Designing a minibinder against a PadR family transcriptional regulator

The target is a transcriptional regulator of the PadR family, possibly just one domain of the full protein. Its binding site combines a helical face rich in tyrosines with neighbouring strands that carry a tryptophan and several basic side chains.

Target sequence: MAKSTTLLQGTLDLLILHSLGRGPLHGYAIAQTIHLLSDEVLTVEEGSLYPALYRLELDGALSSSWGLSENNRKAKYYEITRRGRKLIADQHQAWDRLSAAVDRVLARQPQ

Starting binder, 76 residues: QRRLSRRQRAIEKAMRKIESQIDDEEFKRFLREALERGEDIDTFQRKVITTDPRFSALFFRFEEELFDIFEAVERA

Predicted starting complex, target first:
Amino acid sequence: MAKSTTLLQGTLDLLILHSLGRGPLHGYAIAQTIHLLSDEVLTVEEGSLYPALYRLELDGALSSSWGLSENNRKAKYYEITRRGRKLIADQHQAWDRLSAAVDRVLARQPQ
Amino acid sequence: QRRLSRRQRAIEKAMRKIESQIDDEEFKRFLREALERGEDIDTFQRKVITTDPRFSALFFRFEEELFDIFEAVERA
Repeated sequence: MAKSTTLLQGTLDLLILHSLGRGPLHGYAIAQTIHLLSDEVLTVEEGSLYPALYRLELDGALSSSWGLSENNRKAKYYEITRRGRKLIADQHQAWDRLSAAVDRVLARQPQ
Repeated sequence: QRRLSRRQRAIEKAMRKIESQIDDEEFKRFLREALERGEDIDTFQRKVITTDPRFSALFFRFEEELFDIFEAVERA
């Protein structure tokens, strides 16, 4: 696996915001959602998740509050904002352009 | 035998509890200093995130215990 933290960071933001589309989640649940939706291919490391959540909160894409999880454990919950929803659309378009470009490179013969 | 303030006793109790669960001496010192300053958990989390990815991972793993600790010290 390439050193994907920077590349995954941009992709990670999109995946985090998408995982919150159906309501607030605490951090573990966000990571689980990404893992499960990717058929267990993507594993979000703890050391990468919180910096991304904090940065997204500073950017106004998320808000957070403390609450109780389904197991009656205290956890910080994150909720997507209106700005966050707009960012999903923009980042999804950017991803579509990037993935198509990568596919074209891989499908063509180098000279 | 020294008599500690109620808050100082809460801090010592919190540190003993974490001692059994977290082996990272640097993180424990960072936590103790934050509690002694009267820092709230959200400010502590922010500083953890900007200090070291290892600290972020520890915060996430022990999120509930840390929440309870900060609440207990605040109420002391």

Binder helices 3 and 4 lie across the site, meeting target Tyr28, Glu46, Tyr50, Pro51 and Tyr54 on the helical face, and Trp66, Arg73, Lys74 and Lys76 on the strands. Nothing here is measured in a lab: both structures and outcomes come from a prediction model. Each variant is built from and compared with the incumbent, meaning the best design so far. All changes are in the binder.

1. Think of Phe60Met + Glu63Ile as a downgrade to predicted binding. In the incumbent, Phe60 rests against target Gly27, Tyr28, Glu46 and Tyr50, while Glu63 hydrogen-bonds to target Tyr50 and the Lys76 backbone. The variant cannot be placed reliably. Losing either the aromatic ring or the hydrogen-bond acceptor could be responsible, and the starting design stays.

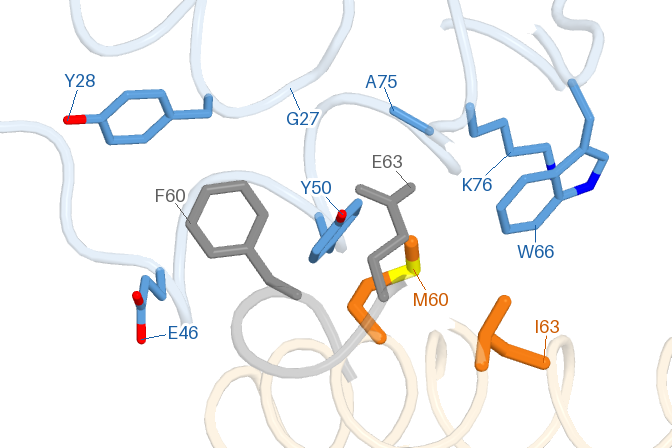
Phe60Met + Glu63Ile laid onto the earlier design's pose near target Tyr28, Glu46, Tyr50 and Lys76, with old side chains gray, new ones orange and target residues blue. In every panel, a dashed line is a polar contact in that particular model; the description keeps to bonds found in a majority of the models.

2. In the Ile49Val + Glu64Ile variant, the predicted interaction with the target is weakened. Binder Ile49 normally touches target Tyr50, Pro51 and Tyr54, and binder Glu64 pairs with target Arg73 and hydrogen-bonds to the Lys74 backbone. No dependable binding geometry emerges for the variant, which is dropped. A hydrophobic isoleucine at 64 plausibly suits that basic patch poorly.

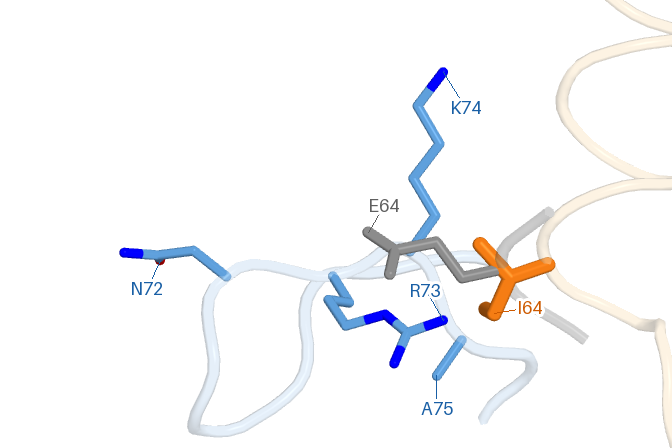
Glu64Ile beside target Asn72, Arg73, Lys74 and Ala75.

3. Assuming the binder acquires Pro53Ser + Phe67Ile, the complex is expected to be more stable. Ile67 retains the packing against target Trp66 and Lys74, and Ser53 settles onto target Gly47, which proline only grazes. Binder Ser56 now reaches target Gly47 and Pro51, and binder Asp68 gains a salt bridge to target Arg73, although some packing by binder Phe59, Phe60 and Glu63 disappears. This suggests that helix 4 reseats itself. Both changes are carried forward.

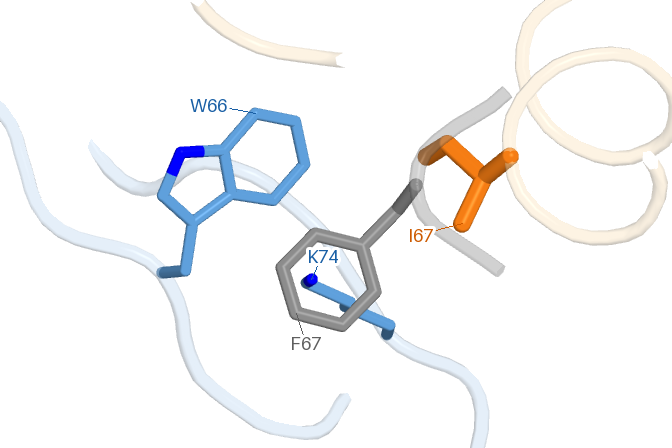
Phe67Ile beside target Trp66 and Lys74.

4. Per the model, binding after Glu63Asp + Glu64Arg moves downward relative to the incumbent. The shorter Asp63 still hydrogen-bonds to target Tyr50 but no longer packs against it. Arg64 puts a positive charge near target Arg73, probably turning attraction into repulsion. The salt bridge from binder Arg61 to target Glu46 also goes. Neither change is kept.

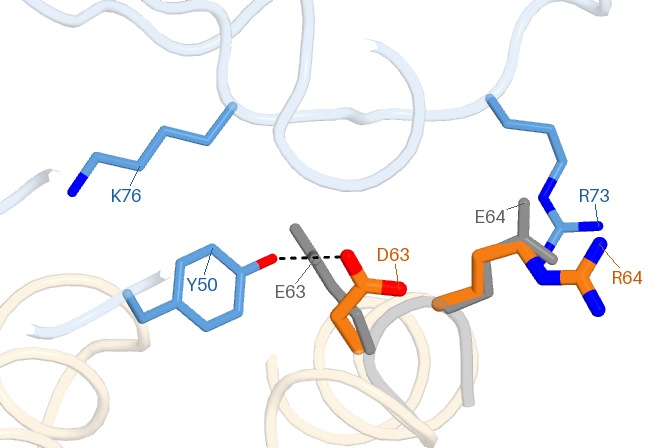
Glu63Asp + Glu64Arg with target Tyr50, Arg73 and Lys76.

5. Introduced into this binder, Arg46Lys + Ile49Val is a predicted improvement for binding. Lys46 leans on target Tyr54 as arginine does. Val49, one carbon smaller than isoleucine, keeps target Tyr50 and Tyr54 but lets go of Pro51. With nothing added, the contacts do not explain the gain. This variant becomes the incumbent.

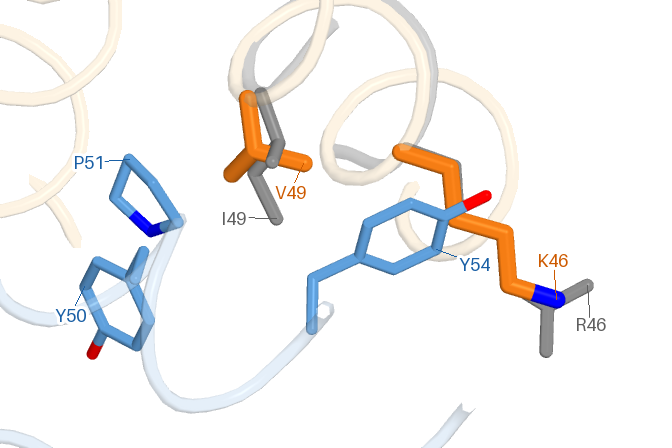
Arg46Lys + Ile49Val with target Tyr50, Pro51 and Tyr54.

6. Computed for Asp42Tyr + Glu64Val: much weaker binding to the target. In the incumbent, Asp42 sits against target Trp66 and forms a salt bridge with Lys76, while Glu64 pairs with target Arg73. The model finds no convincing placement for the variant, plausibly because both acids are removed from a positively charged surface. The incumbent stands.

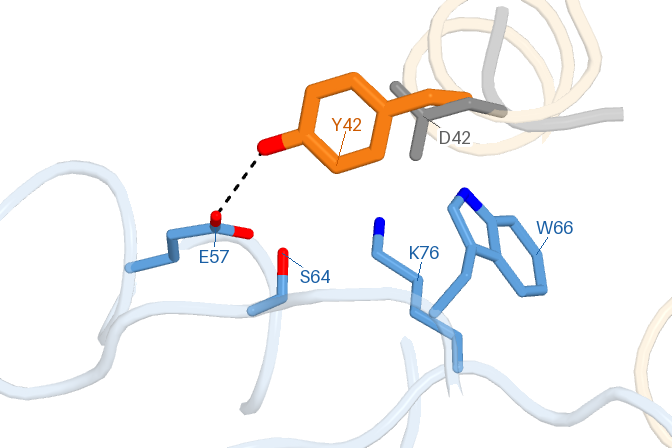
Asp42Tyr among target Glu57, Ser64, Trp66 and Lys76.

7. Think of Val49Ile + Glu71Tyr as a large downgrade to modelled binding. Restoring Ile49 recovers the contact with target Pro51, but Tyr71 hardly reaches target Lys74, against which the glutamate packs. Since earlier incumbents accommodate Ile49, losing an acid near that lysine may matter more, though the effects are not separated. Both changes are discarded.

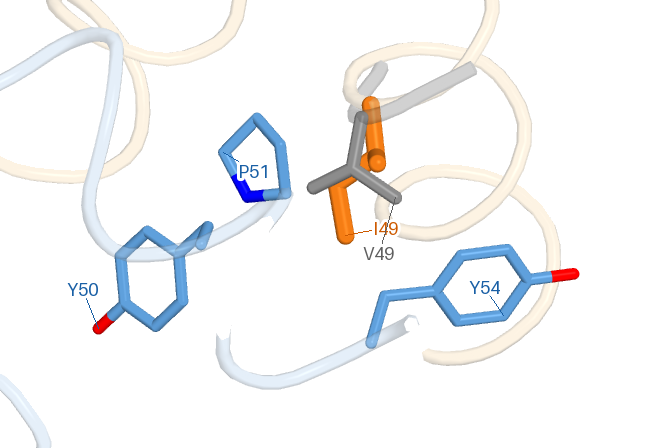
Val49Ile beside target Tyr50, Pro51 and Tyr54.

8. In the Glu64Asp + Asp68Gln variant, the predicted interaction is roughly preserved. Both original residues form salt bridges with target Arg73, whereas Asp64 has no persistent contact and Gln68 only brushes the arginine. These particular bridges therefore seem dispensable, perhaps because negative charge remains nearby. With no gain, the incumbent stays.

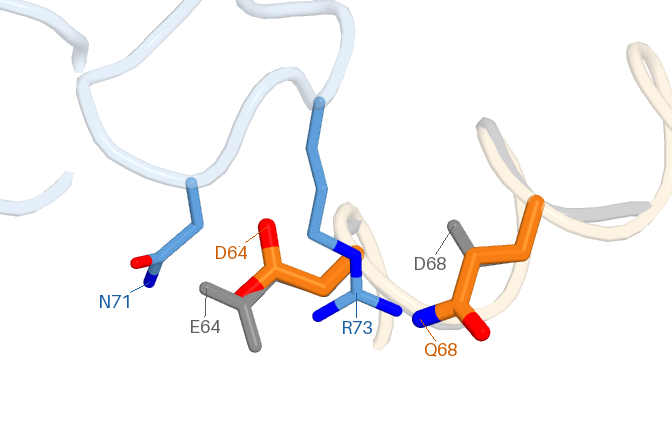
Glu64Asp + Asp68Gln near target Asn71 and Arg73.

9. Assuming the binder acquires Asp42Ser + Ser53Ala, the complex is predicted to be far less stable. Ser42 hydrogen-bonds to target Trp66 but cannot replace the aspartate's salt bridge to Lys76. Ala53 keeps only a faint touch on target Gly47, where serine packs. Polarity without charge may be insufficient at 42, although the looser contact at 53 could also contribute. The variant is dropped.

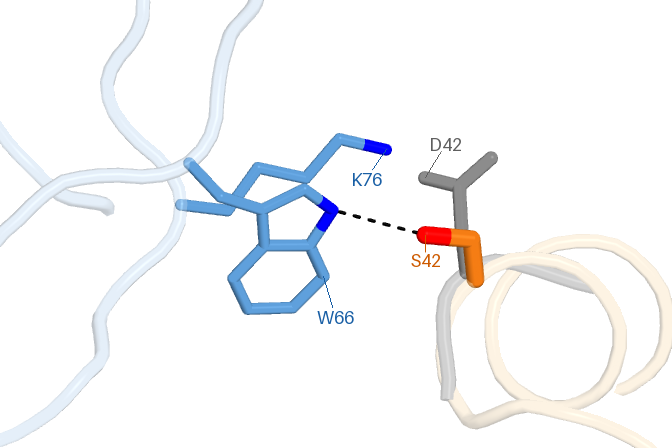
Asp42Ser beside target Trp66 and Lys76.

10. Per the model, binding after Gln45Met + Glu65Asp moves upward. Position 45 trades hydrogen bonds to target Lys76 and Tyr78 for packing against Tyr50, Trp66 and Lys76, an aromatic setting that should suit a flexible, nonpolar methionine. Asp65 forms a salt bridge with target Arg73, whereas Glu65 has no regular partner. Either could account for the gain, and both enter the incumbent.

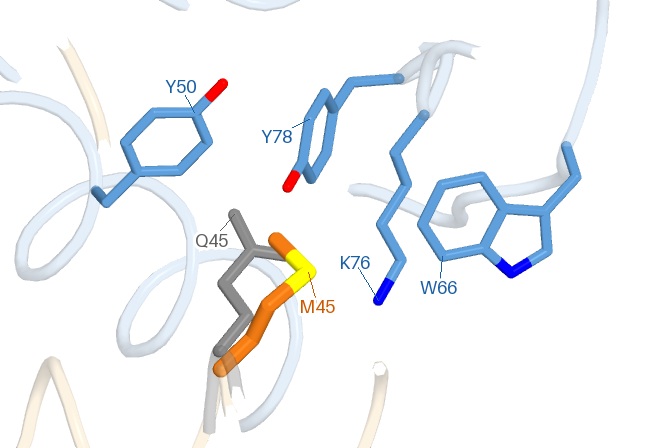
Gln45Met among target Tyr50, Trp66, Lys76 and Tyr78.

11. Introduced into this binder, Ala57Ile + Arg61Gln is a major setback for predicted binding. Ile57 touches target Gly47 as well as Glu46, but Gln61 offers only a hydrogen bond to target Glu46 in place of a salt bridge. Binder Met45 also loses target Tyr50. The missing charge, or extra bulk shifting the helices, may be the cause. Neither change is kept.

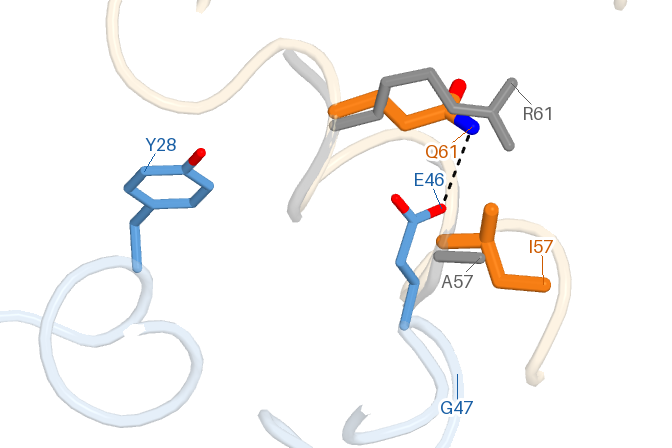
Ala57Ile + Arg61Gln with target Tyr28, Glu46 and Gly47.

12. Computed for Glu63Ala + Asp68Met: far weaker binding. The new side chains can supply neither the hydrogen bond from Glu63 to target Tyr50 nor the salt bridge from Asp68 to target Arg73, and the variant's position on the target is uncertain. Variant 8 tolerates losing the Asp68 bridge, so suspicion falls on Ala63, without clearing methionine at 68. The incumbent remains.

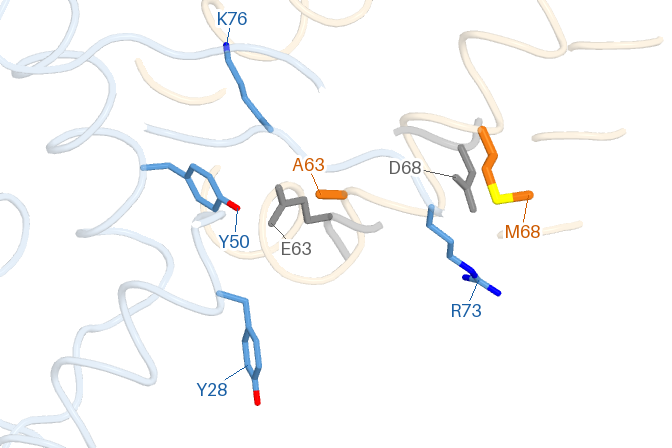
Glu63Ala + Asp68Met with target Tyr28, Tyr50, Arg73 and Lys76.

13. Think of Phe60Leu + Asp68Lys as a downgrade to computed binding. Leu60 keeps the ring's contacts with target Tyr28, Glu46, Leu49 and Tyr50 but falls short of Ala31. Lys68 replaces a salt bridge with a like charge beside target Arg73. A less completely filled pocket and electrostatic repulsion are both reasonable explanations. The pair is set aside.

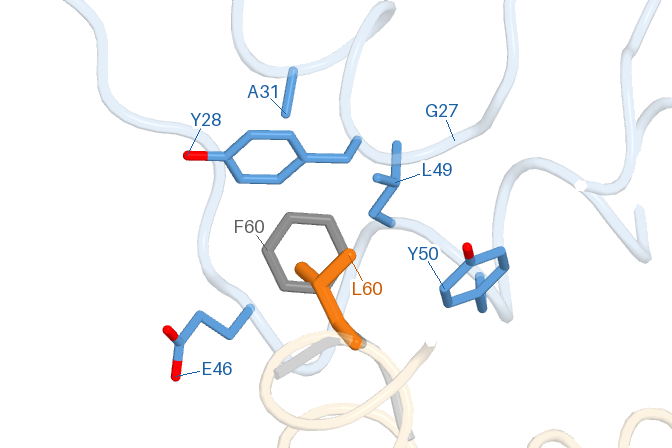
Phe60Leu among target Tyr28, Ala31, Glu46, Leu49 and Tyr50.

14. In the Phe62Tyr + Glu64Asp variant, the modelled interaction is about as strong as before. Neither ring at 62 engages the target consistently. Asp64 keeps the salt bridge to target Arg73 and exchanges a hydrogen bond to target Ser69 for a backbone one to Arg73, while binder Asp65 loses its own bridge. Either acid appears adequate at 64, and the incumbent is unchanged.

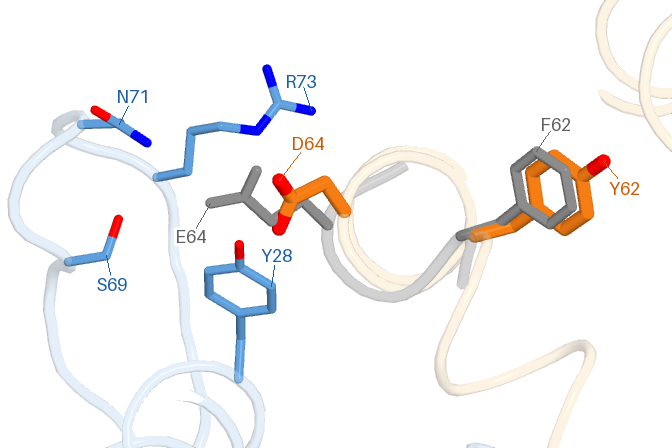
Phe62Tyr + Glu64Asp with target Tyr28, Ser69, Asn71 and Arg73.

15. Assuming the binder acquires Met45Phe + Ser56Trp, the complex is expected to be much less stable. In the incumbent, Met45 fits against target Tyr50, Trp66 and Lys76, and Ser56 lies close to target Gly47 and Pro51. The variant yields no trustworthy arrangement and is rejected. Large, rigid rings may simply not fit at one or both positions.

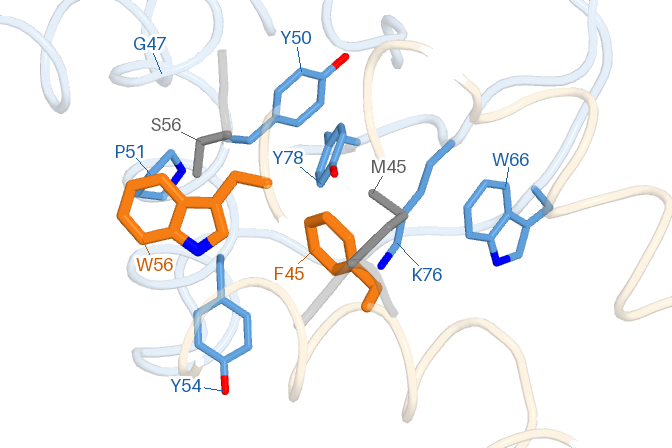
Met45Phe + Ser56Trp with target Gly47, Tyr50, Pro51, Trp66 and Lys76.

16. Per the model, binding after Phe62Tyr + Glu71Asp moves neither up nor down appreciably. Position 62 again makes no lasting contact. Asp71 gives up the glutamate's packing against target Lys74 but retains the salt bridge, suggesting that charge matters more than length here. The changes are not adopted.

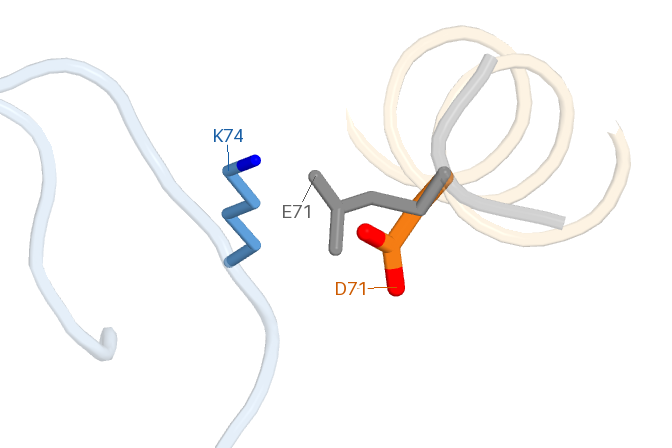
Glu71Asp beside target Lys74.

17. Introduced into this binder, Asp42Leu + Met45Gln is a large predicted setback for binding. Leu42 lies against target Trp66 and Lys76 but loses the hydrogen bond to the first and the salt bridge to the second. Gln45 hydrogen-bonds to target Lys76 at the expense of methionine's packing. Earlier incumbents manage with Gln45, so the lost carboxylate probably contributes. The incumbent holds.

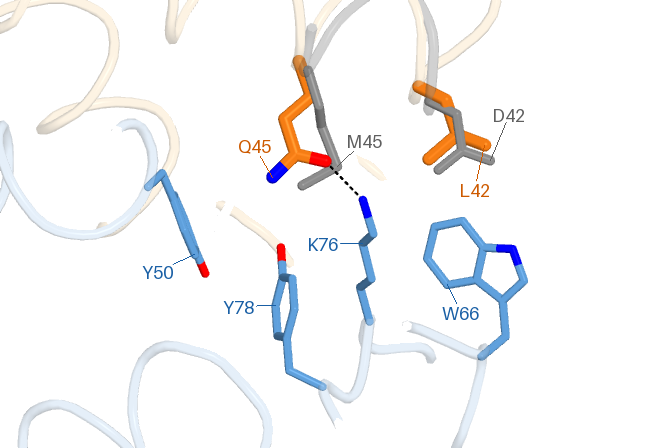
Asp42Leu + Met45Gln with target Tyr50, Trp66, Lys76 and Tyr78.

18. Computed for Ala34Ser + Asp52Ser: tighter binding to the target. Position 34 lies in binder helix 2 and position 52 in the loop before helix 4. Neither has sustained contact with the target before or after, so any effect is presumably indirect and the contacts leave it unexplained. Both changes are kept.

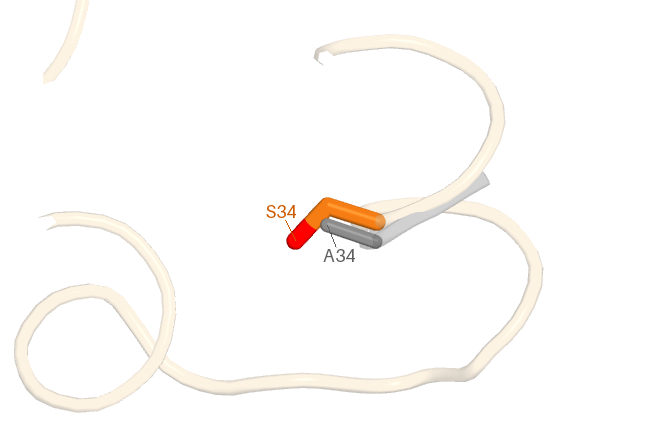
Ala34Ser, with no target residue close enough to be drawn.

Variant 18 is the best design overall, with a confidently modelled interface and far better predicted binding than the start. It carries Ala34Ser + Gln45Met + Arg46Lys + Ile49Val + Asp52Ser + Pro53Ser + Glu65Asp + Phe67Ile.

Final sequence: QRRLSRRQRAIEKAMRKIESQIDDEEFKRFLRESLERGEDIDTFMKKVVTTSSRFSALFFRFEEDLIDIFEAVERA

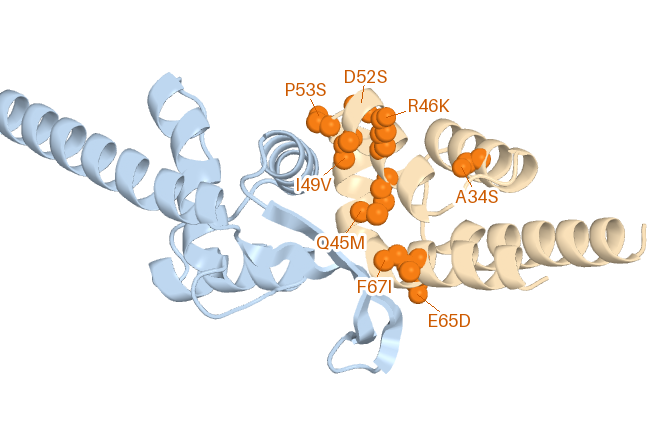
The whole final complex, with the target pale blue, the binder pale orange and side chains that differ from the start as orange spheres.

Because the changes come in pairs, what this target wants at any single position is an inference. For packing, the predictions favor binder Met45 between target Tyr50 and Trp66, and binder Phe60 in the pocket lined by target Tyr28, Ala31, Leu49 and Tyr50. Around these, binder Lys46 and Val49 cover target Tyr54, and binder Ile41 and Ile67 meet target Trp66. Small side chains, binder Ser53, Ser56 and Ala57, are favored over target Glu46, Gly47 and Pro51.

For polar contacts, the predictions favor binder Asp42 against target Trp66 and Lys76, binder Arg61 opposite target Glu46, and binder Glu63 hydrogen-bonded to target Tyr50. They also favor an acidic stretch at binder positions 64, 65, 68 and 71 facing target Arg73 and Lys74, where either acid serves at 64 and 71 and not every salt bridge is needed. They argue against positive charges beside target Arg73, bulky residues at binder positions 56 and 57, and removing the charge at binder positions 42, 61, 63, 64 or 71.